User: What is the target, and where on it does the binder sit?

Reply: It is a bacterial HORMA domain-containing protein. The site is a helical surface that mixes aromatic side chains with small, polar and charged ones.

User: The binder is a 67-residue minibinder, and these are the sequences.

Target: MSTSTSTSTWTIVHTATHLADVILGSIADILGHLGIDATRLFSTWAQDESAISAWIAEQSLDTVVLECHRPSGAVDPILEFPVTYTSTGVADKTFTADRASLARYLAKLGTVPRGTTYRLFVTFRTARTPQPGWSPGSRAGTDGMRSSSFGTLAGAPHGSASLRYLTSK

Starting binder: MELTDEEWMAWAFYVGRLGADQVSPEKAEEIERVVDEYFEELGDAPEEDRPAVKAKYARRVREILER

The predicted pose of the binder on its target:
Amino acid sequence: MSTSTSTSTWTIVHTATHLADVILGSIADILGHLGIDATRLFSTWAQDESAISAWIAEQSLDTVVLECHRPSGAVDPILEFPVTYTSTGVADKTFTADRASLARYLAKLGTVPRGTTYRLFVTFRTARTPQPGWSPGSRAGTDGMRSSSFGTLAGAPHGSASLRYLTSK
Amino acid sequence: MELTDEEWMAWAFYVGRLGADQVSPEKAEEIERVVDEYFEELGDAPEEDRPAVKAKYARRVREILER
Repeated sequence: MSTSTSTSTWTIVHTATHLADVILGSIADILGHLGIDATRLFSTWAQDESAISAWIAEQSLDTVVLECHRPSGAVDPILEFPVTYTSTGVADKTFTADRASLARYLAKLGTVPRGTTYRLFVTFRTARTPQPGWSPGSRAGTDGMRSSSFGTLAGAPHGSASLRYLTSK
Repeated sequence: MELTDEEWMAWAFYVGRLGADQVSPEKAEEIERVVDEYFEELGDAPEEDRPAVKAKYARRVREILER
């Protein structure tokens, strides 16, 4: 058992939970906006929150990826949630989320064809602890896609999450 | 909407705690209180009782939506 600075441990755990929840909530907002059935997201919500928060707490998670798979077989749009870590932490324990601006940003995407489904992936910056319900997989290639940045979606004492979308021309 | 008890409680979290614009502000506040009580009771419940806890709280969420 290590001796600890318990304040830092608390804010790391709460940073991880906050970022995971805002990312999942934003994915639900995006699926609703695009007209994609989100029932499976709610089916796996607790497991996904647990996995994503655990990976953020250990600082192994790089990006959460939402791929929209059209009936044609095209993967478009792709939405990415990069996580950035800070080592200094913020003493005031400030937690932010900018989900209100998300609706305006998403309006530029339009909708997707009926029957479009989605897949979630996570990429890692370093070795990671395996988590229930998640297995190795391959994300779609993004060559030739255009990027549009939302900017910072969520902030917390030990890190932040951003959002960008990728679309085909 | 045909959701399982687990799905209902995830949706309730999305609406109540995360503030998704899915219901009136009054209903969202009621759902947030239900979610808070749910986590308190679930955290105290033995594993064998957790399905019944989920069913109880999913029913309360549905009742709020029906009003």

Which residues make up the site, and how is each swap judged?

Reply: The site includes the target's aromatic F42 and W45, small G25, A28 and A46, polar T39 and S43, acidic D21, D29 and E49, and basic R99. Each step makes one swap in the binder and is compared with the template, meaning the best design so far. All structures and effects on binding here are computed predictions, not measurements.

User: What's the effect of W11->M on binding?

Reply: Negative, and strongly so in the prediction. W11, in the binder's first helix, rests against target F42, and with methionine there is no reliable bound arrangement. A thin, flexible chain probably cannot replace the broad ring surface of tryptophan. The starting design remains the template.

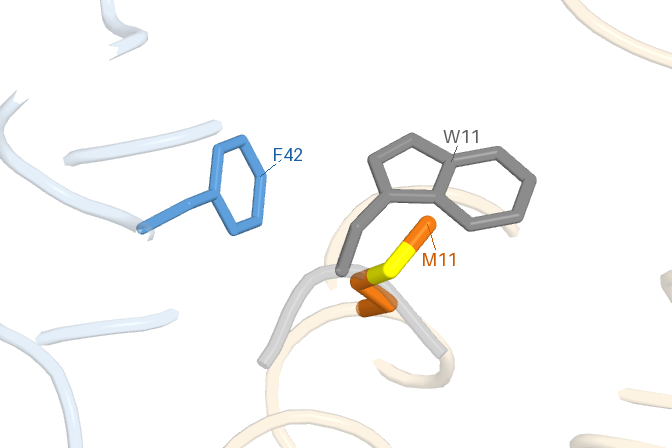
W11->M beside target F42, with the old side chain in gray, the new one in orange and the target in blue. Each close-up shows one of several predicted models, with close polar atoms joined by dashes; the discussion ignores those that don't recur across predictions.

User: Would L3->R make a stronger or weaker binder?

Reply: Much weaker, by prediction. L3 lies in a binder loop and only grazes target T39, yet the arginine variant cannot be placed with confidence. So slight a contact explains little, though a charged group may be unwelcome here.

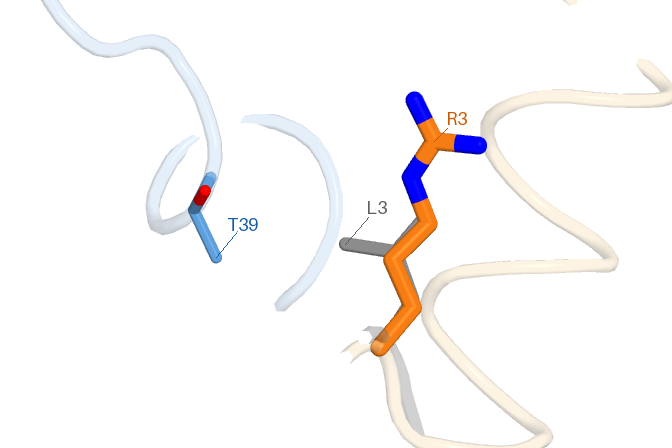
L3->R overlaid on the template's pose, near target T39.

User: Is A10->Y expected to keep, gain or lose binding?

Reply: Likely to lose a great deal. A10, on the binder's first helix, tucks against target F42 and W45, whereas the tyrosine variant has no clear docking position. The space that holds alanine's methyl group is probably too tight for a ring.

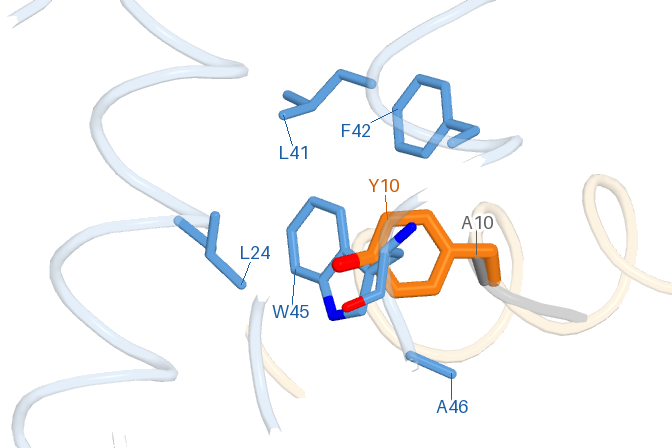
A10->Y overlaid on the template's pose, with target L24, L41, F42, W45 and A46.

User: What does Y14->N do to binding?

Reply: The predicted effect is sharply negative. Y14, also on the binder's first helix, lies against target G25, A28, F42 and W45, and hydrogen bonds to both the side chain and backbone of target D29. No convincing complex emerges with asparagine, which can form hydrogen bonds but presumably lacks the reach and surface to fill this spot.

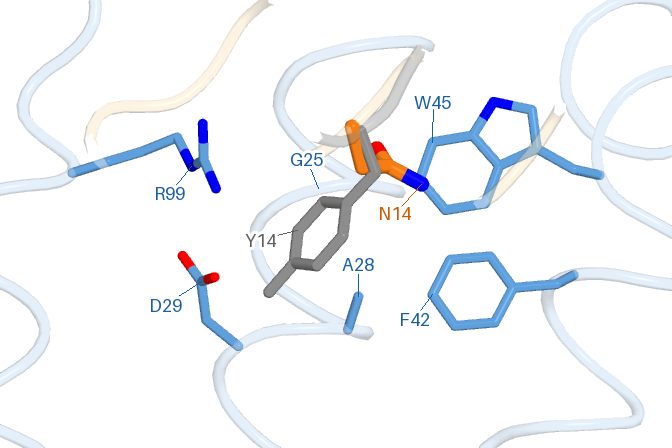
Y14->N overlaid on the template's pose, with target G25, A28, D29, F42, W45 and R99.

User: Stronger or weaker with E7->V?

Reply: Far weaker, as modelled. E7, early in the binder's first helix, touches target F42 and S43 and hydrogen bonds to that serine. With valine, the binder's placement becomes uncertain. Valine's side chain cannot form this bond and is less suited to a helix, either of which may matter.

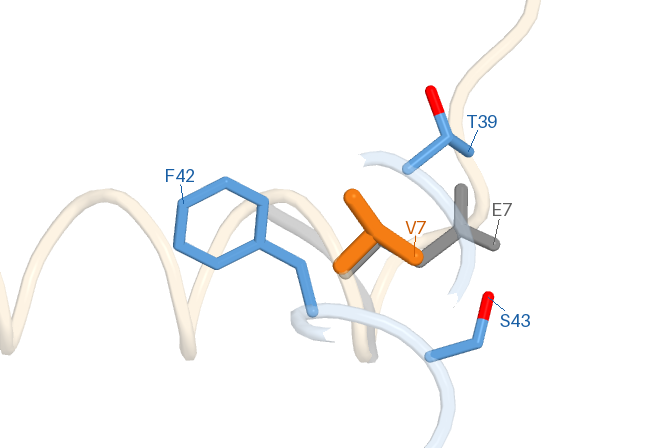
E7->V overlaid on the template's pose, with target T39, F42 and S43.

User: Should A10->V keep, gain or lose binding?

Reply: It is expected to lose heavily. Alanine's fit against target F42 and W45 gives way to no dependable arrangement. Valine adds only two carbons, so together with the tyrosine result this suggests very little spare room.

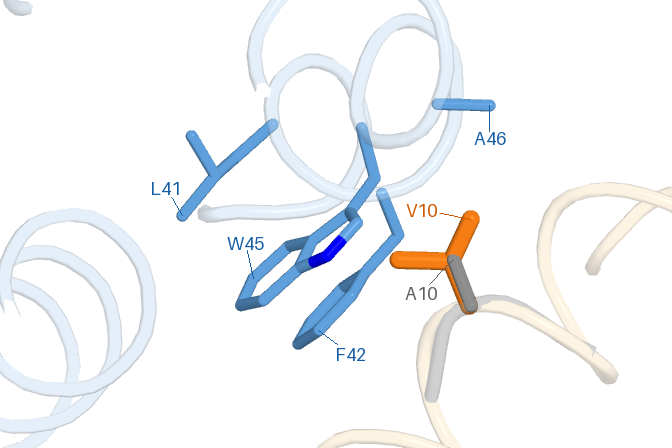
A10->V overlaid on the template's pose, with target L41, F42, W45 and A46.

User: What's the effect of Y14->G?

Reply: Negative, by a wide predicted margin. Glycine removes both the ring that meets target F42 and W45 and the hydroxyl available to target D29, and the variant has no settled position. Its flexibility may also loosen the helix.

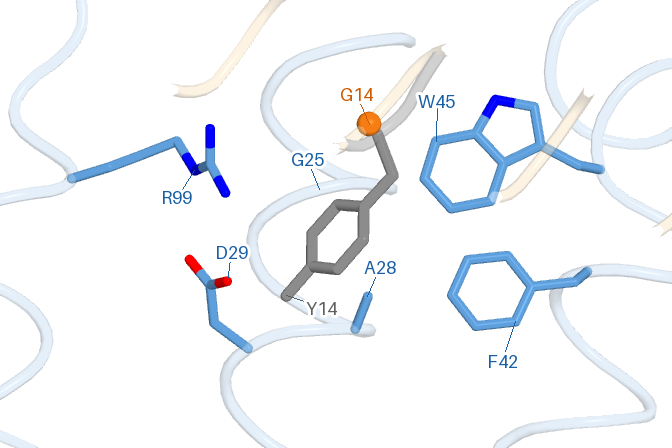
Y14->G overlaid on the template's pose, with target G25, A28, D29, F42, W45 and R99.

User: Would you call the A20->G variant stronger or weaker?

Reply: Much weaker in the prediction. In this binder loop, alanine and glycine alike just brush target D29 and R99. However, the binder shifts: its F13 loses contact with target W45, and the backbone of its L18 loses a hydrogen bond to target R99. Alanine may restrain the loop in a way that keeps the neighboring helix seated.

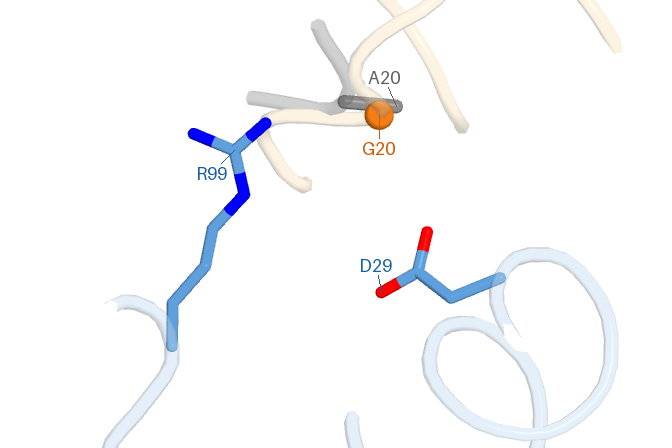
A20->G beside target D29 and R99.

User: Does Y14->I keep, gain or lose binding?

Reply: Likely to lose much of it. Tyrosine reaches target G25, A28 and D29, but isoleucine yields no trustworthy complex. Being hydrophobic is apparently not enough without the flat ring or its hydrogen-bonding tip.

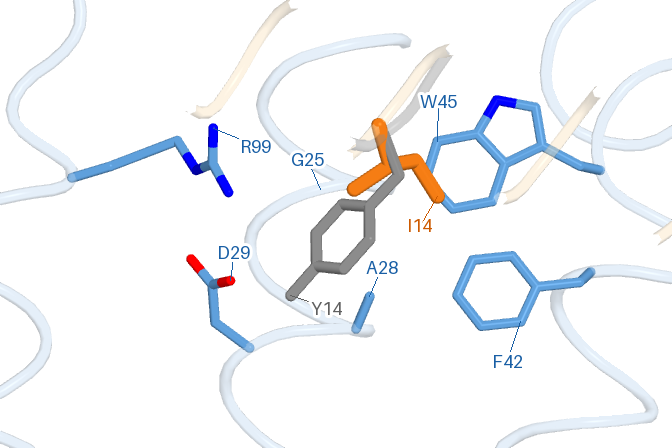
Y14->I overlaid on the template's pose, with target G25, A28, D29, F42, W45 and R99.

User: How does R17->E affect binding?

Reply: Very negatively, as computed. R17, on the binder's first helix, has no consistent target contact, so contacts don't explain why the glutamate variant cannot be placed reliably. The reversed charge might be repelled by the site's acidic residues, or might disturb the binder itself.

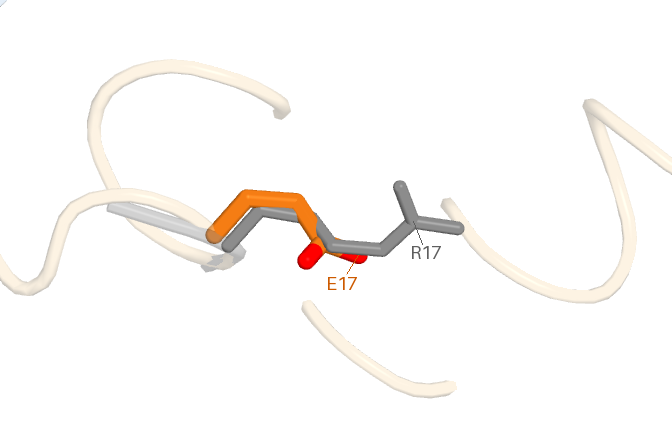
R17->E overlaid on the template's pose, with no target residue close enough to draw.

User: Is the binder stronger or weaker after F13->A?

Reply: It is predicted to be far weaker. F13 extends from the binder's first helix to target D21 and W45, and with alanine the docking is unresolved. A methyl group probably leaves that part of the target uncovered.

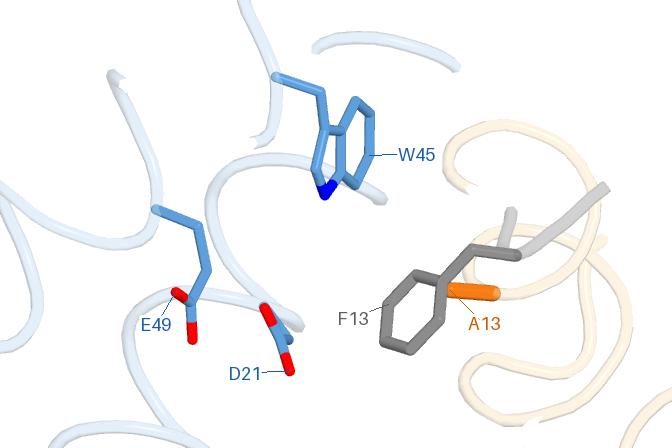
F13->A beside target D21, W45 and E49.

User: With Y14->V, is binding kept, gained or lost?

Reply: Likely lost, to a large degree. Tyrosine's packing and its bonds to target D29 are replaced by no credible interface. Like asparagine, glycine and isoleucine, valine is shorter and has no ring, though these swaps don't separate the value of the ring from that of the hydroxyl.

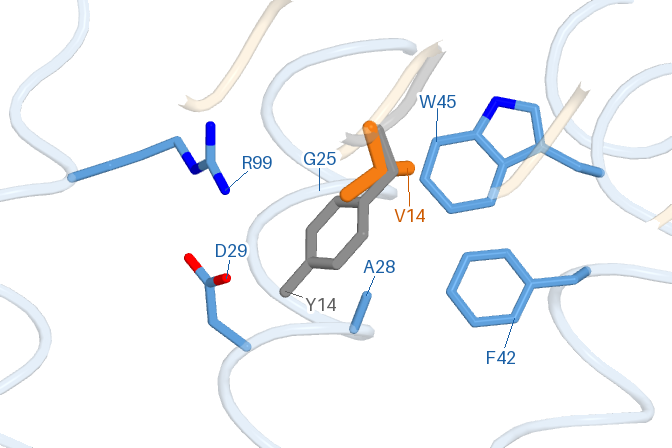
Y14->V overlaid on the template's pose, with target G25, A28, D29, F42, W45 and R99.

User: What's the effect of E7->K?

Reply: Strongly negative, by prediction. Glutamate lies along target F42 and bonds to target S43, while the lysine variant finds no definite seat. Neither lysine's charged side chain nor valine's can accept a hydrogen bond, and both remove a negative charge, which may explain their shared outcome.

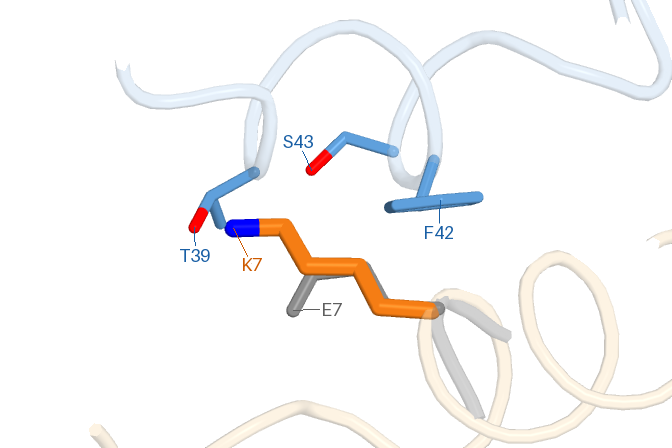
E7->K overlaid on the template's pose, with target T39, F42 and S43.

User: Would L18->Y bind more strongly or more weakly?

Reply: Far more weakly, as modelled. L18, late in the binder's first helix, nestles against target D21 and W45 while its backbone bonds to target R99. Tyrosine leaves the complex in doubt, perhaps because its longer, rigid ring crowds this spot. The starting design is still the template.

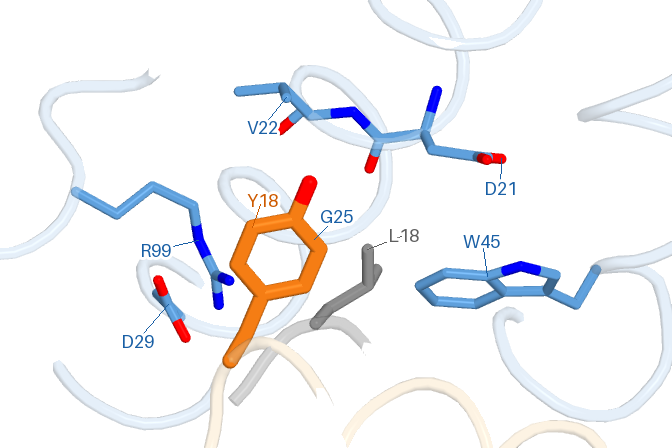
L18->Y overlaid on the template's pose, with target D21, V22, G25, D29, W45 and R99.

User: Is L3->F expected to keep, gain or lose binding?

Reply: Likely to gain binding. Where leucine only skims target T39, phenylalanine sits against it. The broad, uncharged ring plausibly offers a packing surface that neither leucine nor arginine supplies from this loop. The swap is carried forward into the template.

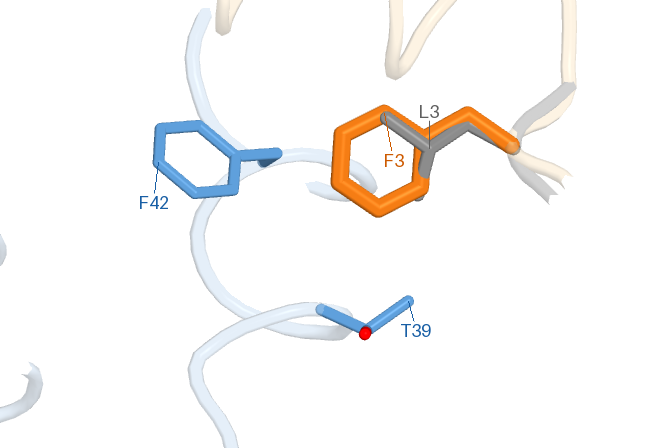
L3->F beside target T39 and F42.

User: On that template, what's the effect of L18->Y?

Reply: Negative, and the predicted loss is again large. Leucine still contacts target D21 and W45 in this template, and tyrosine again gives no reliable placement. The added packing at binder position 3 apparently cannot offset a poor fit here, so L18 stays.

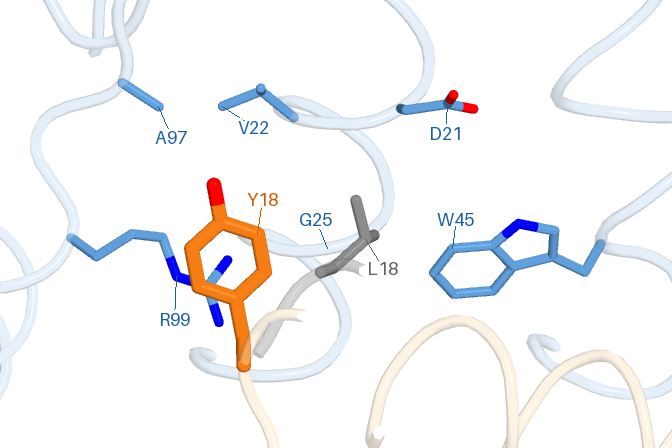
L18->Y overlaid on the template's pose, with target D21, V22, G25, W45, A97 and R99.

User: Stronger or weaker with E66->R?

Reply: Stronger, by prediction. Position 66 is in the binder's third helix, where neither glutamate nor arginine keeps contact with the target, so its contacts don't explain the gain. A less negative binder might suit the acidic site, or arginine might help the binder's own fold. The swap joins the template.

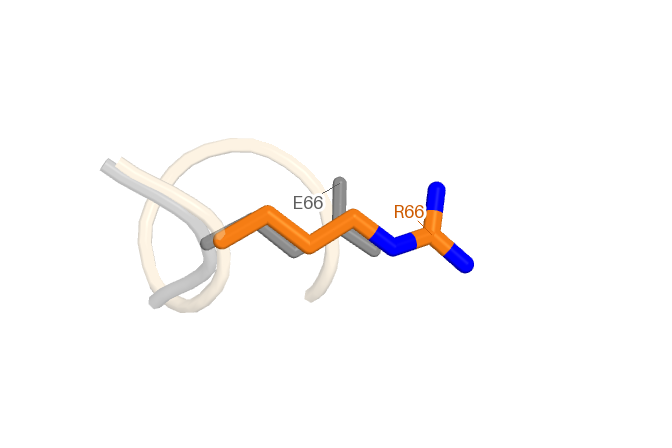
E66->R, with no target residue close enough to draw.

User: Which design comes out best overall?

Reply: The one carrying L3->F + E66->R, which is predicted to bind far better than the start and has a confidently modelled interface. The first helix retains its starting contacts, and binder F3 now rests on both T39 and F42 of the target.

Final binder: MEFTDEEWMAWAFYVGRLGADQVSPEKAEEIERVVDEYFEELGDAPEEDRPAVKAKYARRVREILRR

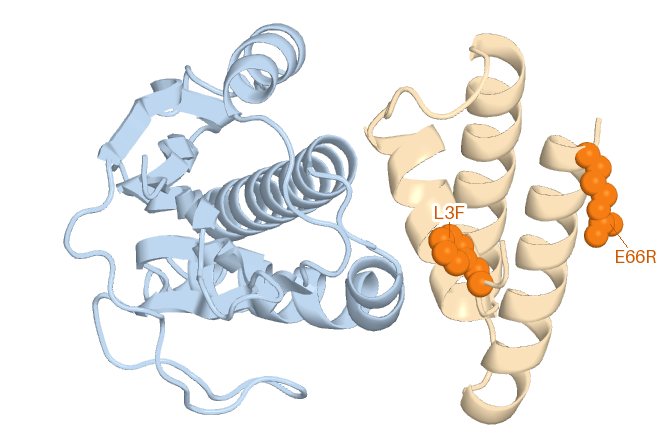
The whole final complex, with the target in pale blue, the binder in pale orange and the side chains from L3->F + E66->R as orange spheres.

User: So what does this target want from a binder?

Reply: The predictions favor a helix fitted closely over target F42 and W45. On the binder, that means tyrosine at 14 to pack and hydrogen bond to target D29, aromatic rings at 11 and 13, and a small alanine at 10. Glutamate at 7 supplies the bond to target S43, and leucine at 18 fits against target D21 and W45 while its backbone meets target R99. Outside that helix, they favor phenylalanine at 3 to cover target T39 and, for less clear reasons, arginine at 66.

They argue against enlarging binder positions 10 or 18, giving up the rings at 11, 13 or 14, and putting valine or lysine at 7. Arginine at 3, glutamate at 17 and glycine at 20 are also disfavored, so a residue with little or no target contact is not necessarily free to change.